Q: A tryptophan sits in the loop at the target's tail, beside helices that display phenylalanines and methionines. The target is an ElaB/YqjD/DUF883 family membrane-anchored ribosome-binding protein from Nocardiopsis, and the binder is an 87-residue minibinder.

Target sequence: MLVLALGGAGASVWLYLGKASAEEELAASESDAEGLREQLGITEDEQAAQEKEAEEAYEAADLPGLLNEVETLSDDLESSMKDFADASTKDGASVEQIETLFTDMYDCMGAREEYNMSAAEHAALLSSDLPEYLSESEYPCGRDFWGV

Starting binder: GLSFEELKTLALEIIIKYRYDPLKMLEAVVDFVREHQDQSQIVKDVFKEIYEEAEKAGKSPPVLFLLQTLKEYVALLAEKFAAENNN

How do they meet?

A: Binder helices 2 and 4 lie against the target's helices, around its Phe84 and Phe102. A binder loop and the start of helix 4 meet the target's tail, including Trp146. Every structure and every effect on binding described here is computed, not measured.

Q: Each variant is built on the incumbent, the best design so far, and compared with it. What does F65M do in binder helix 4?

A: Predicted affinity falls sharply. Phe65 nestles against the target's Met81, Phe84 and Leu101, whereas the methionine variant cannot be placed reliably. Methionine is also hydrophobic, so the ring's size and shape probably matter.

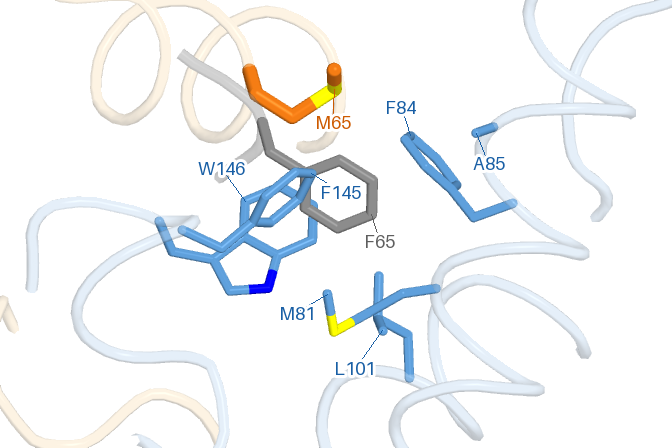
F65M, with the old side chain in gray, the new in orange, and target residues including Met81, Phe84 and Leu101 in blue. Here and below, any dashes link polar atoms that lie close in one sampled model; the description keeps to bonds found in a majority of the models.

Q: And F65Q at the same position?

A: It ranks far lower, with no dependable model of the complex. A polar amide is presumably a poor substitute for an aromatic ring in that hydrophobic patch. Phe65 stays.

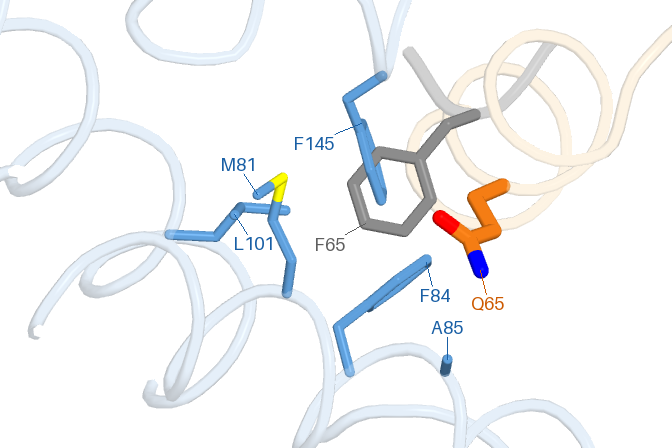
F65Q beside target Met81, Phe84, Ala85 and Leu101.

Q: What about L23A/L26F/E72D, spanning helices 2 and 4?

A: Predicted binding is much weaker. In the incumbent, Leu23 touches target Thr103 and Tyr106, and Leu26 touches target Glu99 and Phe102. Binder Glu72 rests on the target's Phe84 and hydrogen-bonds to its Ser88 and Ala93 backbone. The variant's placement is uncertain, and no single edit can be blamed.

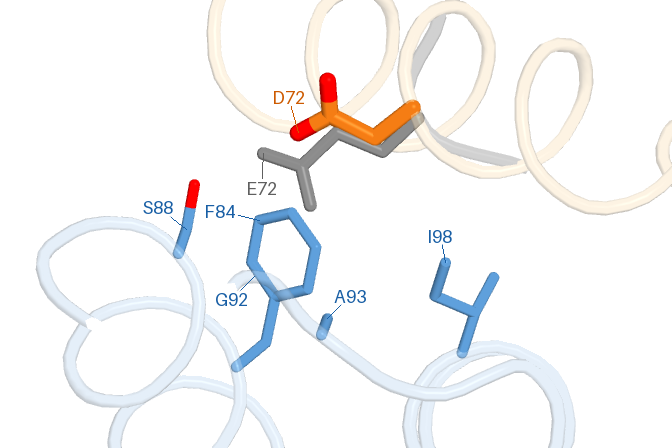
E72D laid onto the incumbent's pose, near target Phe84, Ser88 and Ala93.

Q: How does Y73H fare in helix 4?

A: It is predicted to destabilize the complex severely. Tyr73 lies against target Ile98 and Glu99 and hydrogen-bonds to the latter. Histidine may be too short to do both jobs, though there is no trustworthy structure to confirm that.

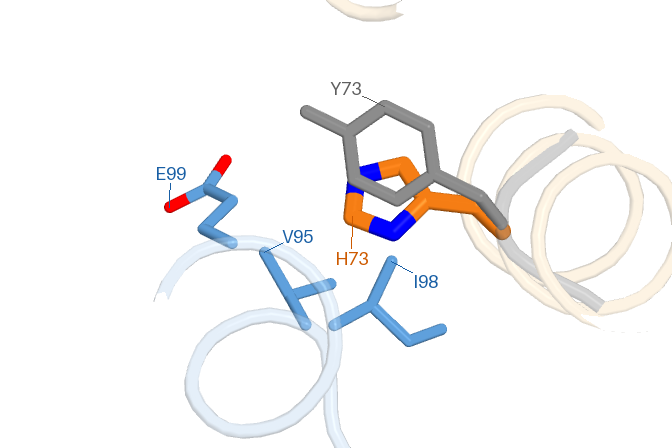
Y73H laid onto the incumbent's pose, with target Val95, Ile98 and Glu99.

Q: What happens with R19E/L66V/Y73W?

A: The variant ranks far lower. It reverses the charge of a loop residue touching target Trp146, shortens a leucine touching target Phe102 and Phe145, and removes the tyrosine hydroxyl near target Glu99. Any of these could contribute, and no clear binding arrangement emerges.

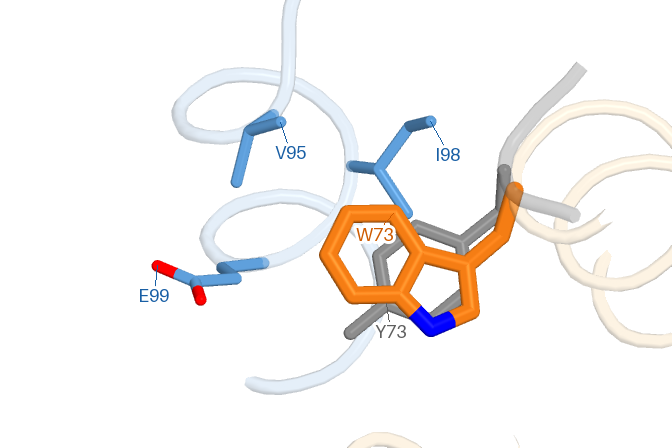
Y73W next to target Val95, Ile98 and Glu99.

Q: And Q68H in helix 4?

A: Predicted affinity falls. Histidine keeps the glutamine's contact with target Phe84 but loses its hydrogen bond to target Ser88. Binder Glu72 also loses its bond to the target's Ala93 backbone, suggesting that the ring disturbs this polar edge without adding anything in return.

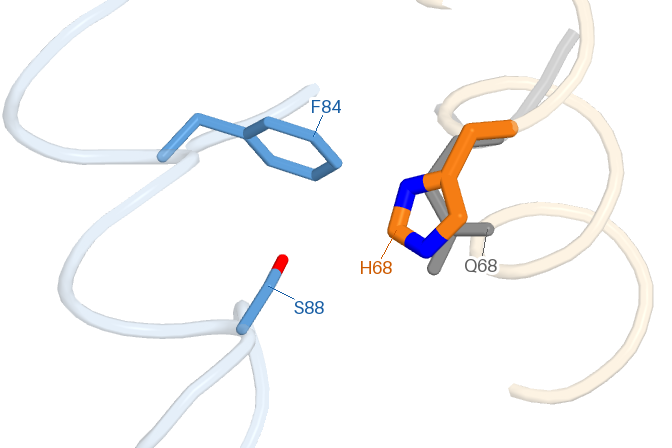
Q68H with target Phe84 and Ser88.

Q: What comes of Y20A/L26I/P62S?

A: Together they are predicted to be very harmful. The loop's Tyr20 originally meets target Arg143, Leu26 meets target Glu99 and Phe102, and Pro62 meets target Asp144. The variant has no well-defined position on the target, so its contacts cannot show which change matters.

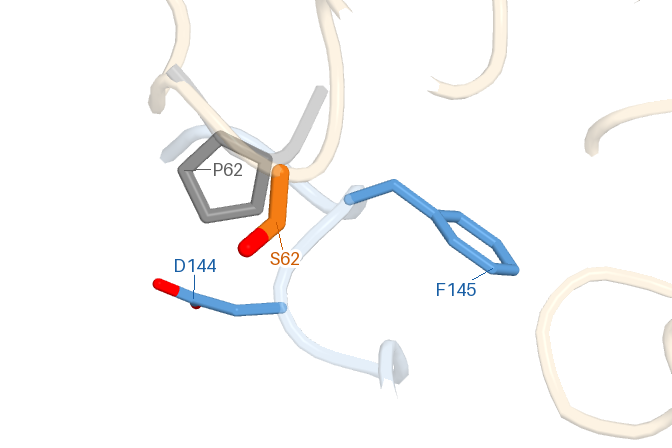
P62S laid onto the incumbent's pose, beside target Asp144 and Phe145.

Q: How about Y20E/E72S/L76Y?

A: Predicted binding is far weaker, and the docking is unresolved. The edits remove the ring beside target Arg143, shorten the side chain reaching target Ser88, and enlarge the one resting on target Ser94 and Val95. Lost contacts and crowding are both plausible causes.

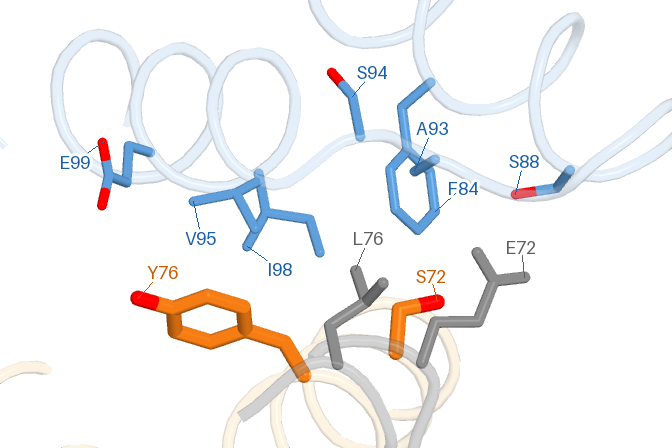
E72S and L76Y among target Phe84, Ser88, Ser94 and Val95.

Q: What does E72L do by itself?

A: It ranks lower, so the starting design remains the incumbent. Leucine still touches target Phe84 but cannot make the glutamate's hydrogen bonds. Binder Tyr73 gains target Val95, while binder Arg19, Gln68 and Leu76 lose target Trp146, Phe84 and Val95, respectively. The cost may come from this wider shift in packing.

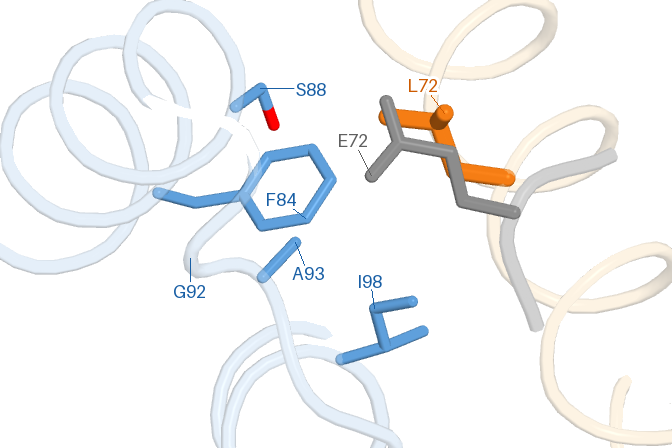
E72L near target Phe84, Ser88, Ala93 and Ile98.

Q: And P62R, early in helix 4?

A: Predicted affinity rises, and this variant becomes the incumbent. Where proline touches target Asp144, arginine lies against target Pro140 and Phe145. Its long side chain may suit that loop better, even though binder Leu66 loses contact with target Phe102.

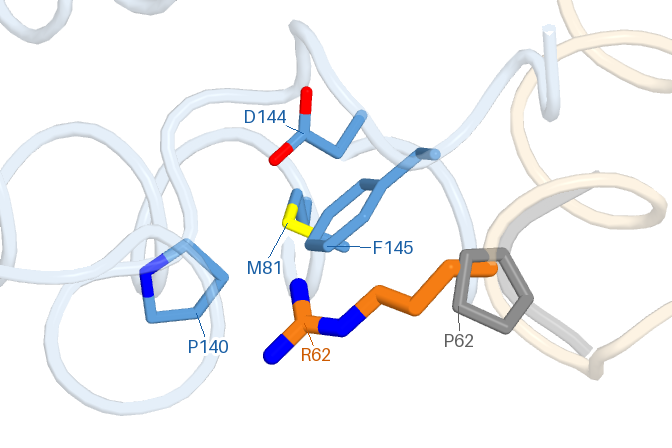
P62R with target Pro140, Asp144 and Phe145.

Q: With Arg62 in place, what is the effect of E72M?

A: It is predicted to destabilize the complex greatly. Glu72 here touches target Phe84 and hydrogen-bonds to target Ser88, and methionine yields no reliable arrangement. The contacts do not explain why the penalty is larger than leucine's.

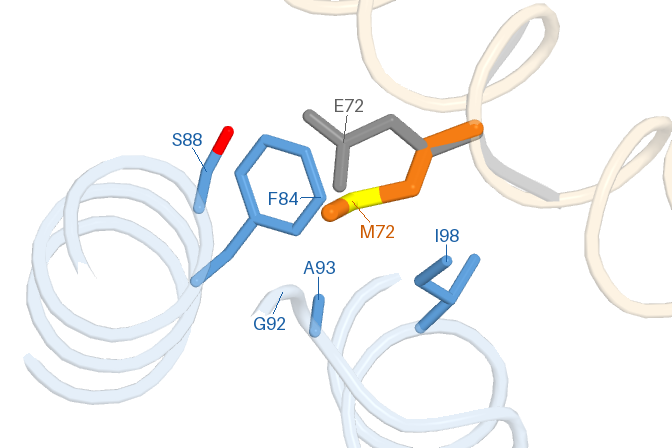
E72M laid onto the incumbent's pose, near target Phe84, Ser88 and Ile98.

Q: How does F65I compare?

A: It ranks far lower. Isoleucine keeps target Met81 and Phe84 but no longer reaches target Leu101, and binder Leu76 loses target Ser94. A new salt bridge from binder Arg62 to target Glu78 does not compensate. Taken with methionine and glutamine, this suggests that the patch needs phenylalanine's broad, flat ring.

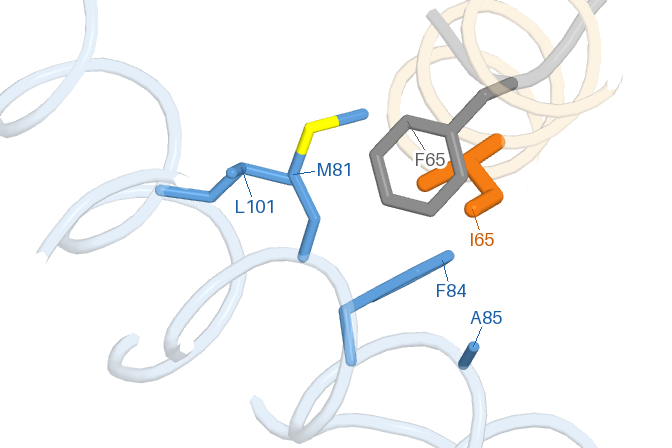
F65I beside target Met81, Phe84 and Leu101.

Q: What about V63F, also in helix 4?

A: Predicted binding is stronger, and Phe63 joins Arg62 in the incumbent. Valine touches target Phe145, whereas the larger ring reaches target Val148. Binder Leu66 regains target Phe102, while binder Ile15, Arg19 and Met25 lose target Trp146. The target's tail appears to settle differently around the added bulk.

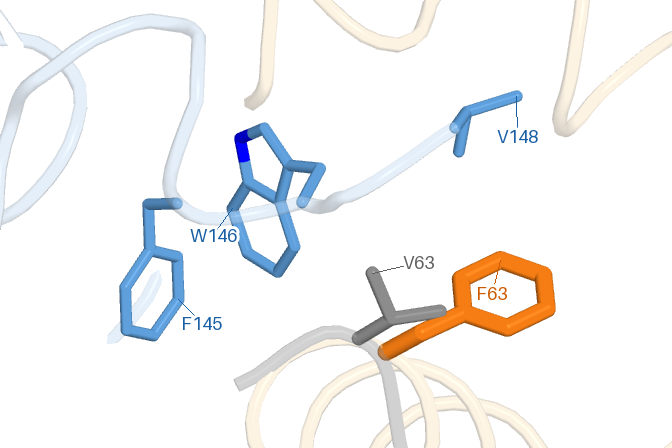
V63F with target Phe145, Trp146 and Val148.

Q: And if that position changes again, with F63I?

A: Predicted affinity falls steeply, and the binder has no convincing placement. Isoleucine, like valine, is smaller than phenylalanine and branches near the backbone, so it may not reach target Val148 as well. Phe63 stays.

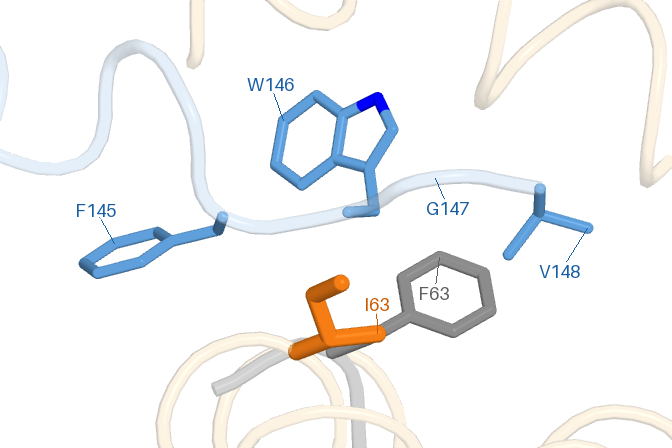
F63I alongside target Phe145, Trp146, Gly147 and Val148.

Q: Over in helix 2, what does L23K do?

A: It is predicted to be harmful. Lysine retains the leucine's contact with target Tyr106 but loses target Thr103. A branched hydrophobic side chain probably covers this helical surface better than a flexible, charged one.

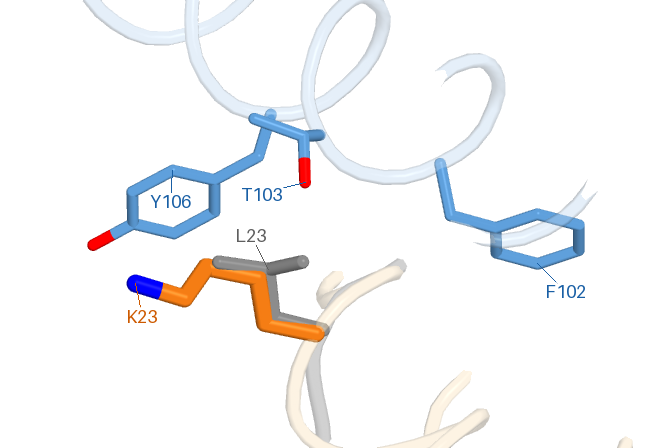
L23K near target Phe102, Thr103 and Tyr106.

Q: How does Y20G/L66E/Y73K turn out?

A: It ranks far lower, without a credible bound structure. The rings touching target Arg143, Ile98 and Glu99 are gone, and a charge replaces the leucine lying against target Phe102 and Trp146. Burying glutamate there could be costly, but its effect is not isolated.

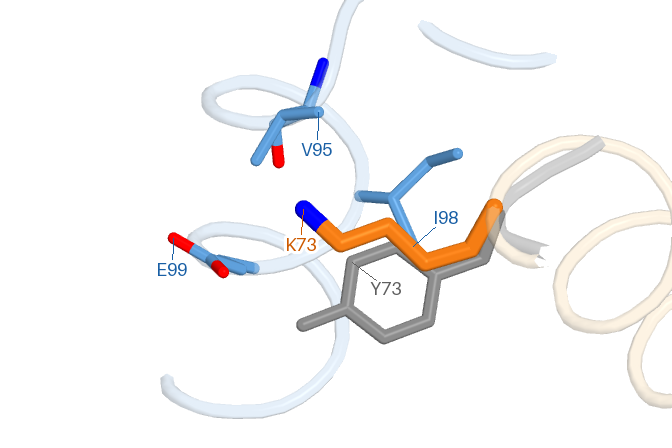
Y73K laid onto the incumbent's pose, with target Val95, Ile98 and Glu99.

Q: What about E72P?

A: Predicted binding is much weaker, and the geometry of the complex is uncertain. Proline cannot reproduce the glutamate's hydrogen bonds to target Ser88 and Ala93. It also lacks a backbone amide hydrogen, so it may distort helix 4.

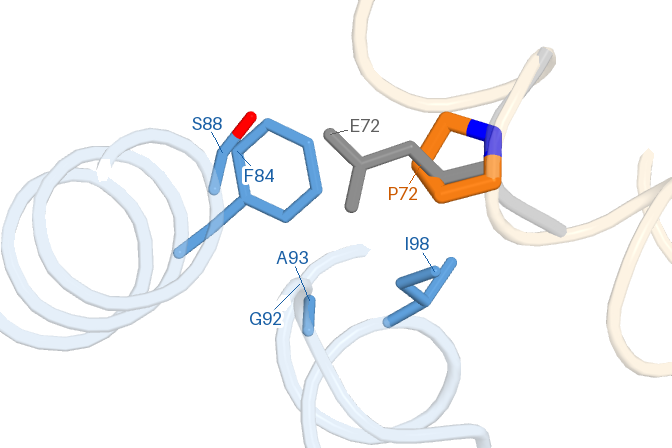
E72P laid onto the incumbent's pose, near target Phe84, Ser88 and Ala93.

Q: And R19V in the binder's loop?

A: It is predicted to be harmless, ranking about the same, and is not carried forward. Arg19 now rests on target Val148, while valine only grazes target Trp146 and Gly147. The arginine's contact seems to contribute little.

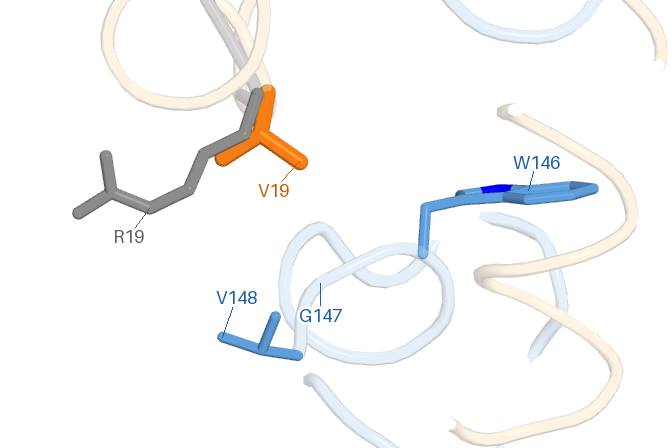
R19V beside target Trp146, Gly147 and Val148.

Q: What happens with K59R/K71I/E72T, in a loop and helix 4?

A: Predicted affinity rises, and all three edits are kept. Lys59 has no lasting contact, but Arg59 hydrogen-bonds to the backbone of target Gly147, which binder Phe63 now touches too. Position 71 makes no steady contact before or after. Thr72 gives up the glutamate's hydrogen bonds, keeps target Phe84 and adds target Ile98. Either the hold on the tail or threonine's compact packing could help, but the credit cannot be divided.

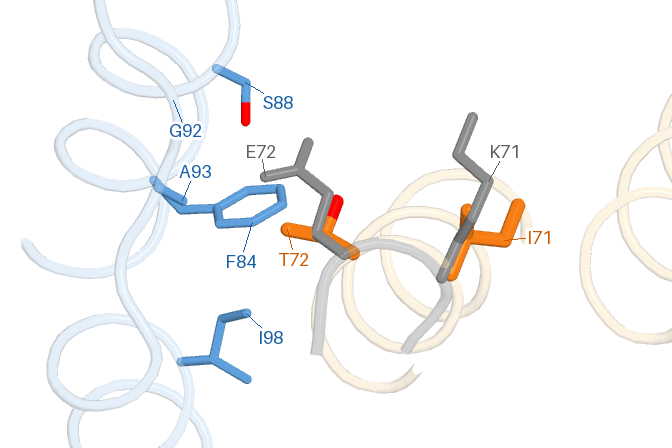
E72T and K71I, with target Phe84, Ser88, Ala93 and Ile98.

Q: Which design ranks highest overall?

A: That one, which carries K59R/P62R/V63F/K71I/E72T and ranks far higher than the start. Its interface is predicted with confidence.

Final binder: GLSFEELKTLALEIIIKYRYDPLKMLEAVVDFVREHQDQSQIVKDVFKEIYEEAEKAGRSPRFLFLLQTLITYVALLAEKFAAENNN

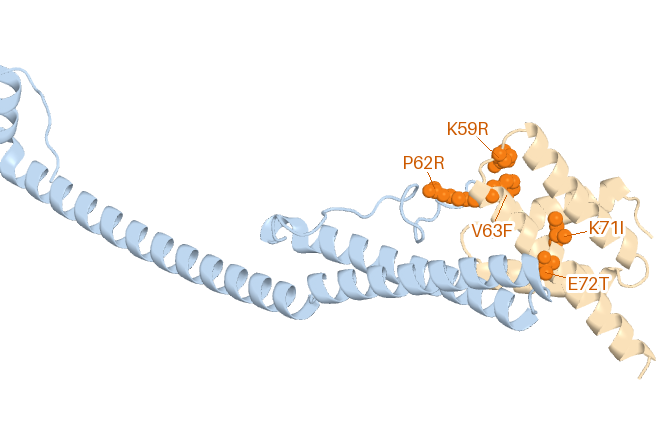
The whole final complex, with the target pale blue, the binder pale orange, and side chains that differ from the start as orange spheres.

Q: So what does this target want from a binder?

A: The predictions favor a hydrophobic core with well-fitted rings: binder Phe65 against target Met81, Phe84 and Leu101, and binder Tyr73 against target Ile98 with a hydrogen bond to Glu99. Leucine is preferred to lysine at binder position 23. Binder Pro22, Leu26, Leu66, Thr69 and Leu70 surround target Phe102, though no variant isolates their contributions.

Along the target's tail, the predictions favor long or bulky binder side chains, with arginine at 62 and phenylalanine at 63, while position 19 tolerates valine. At binder position 72, they favor glutamate, or threonine accompanied by Arg59 and Ile71, so hydrogen bonds to target Ser88 do not appear indispensable.

On the binder, they argue against replacing the rings at 63, 65 and 73 with smaller side chains, against histidine at 68, and against leucine, methionine or proline at 72.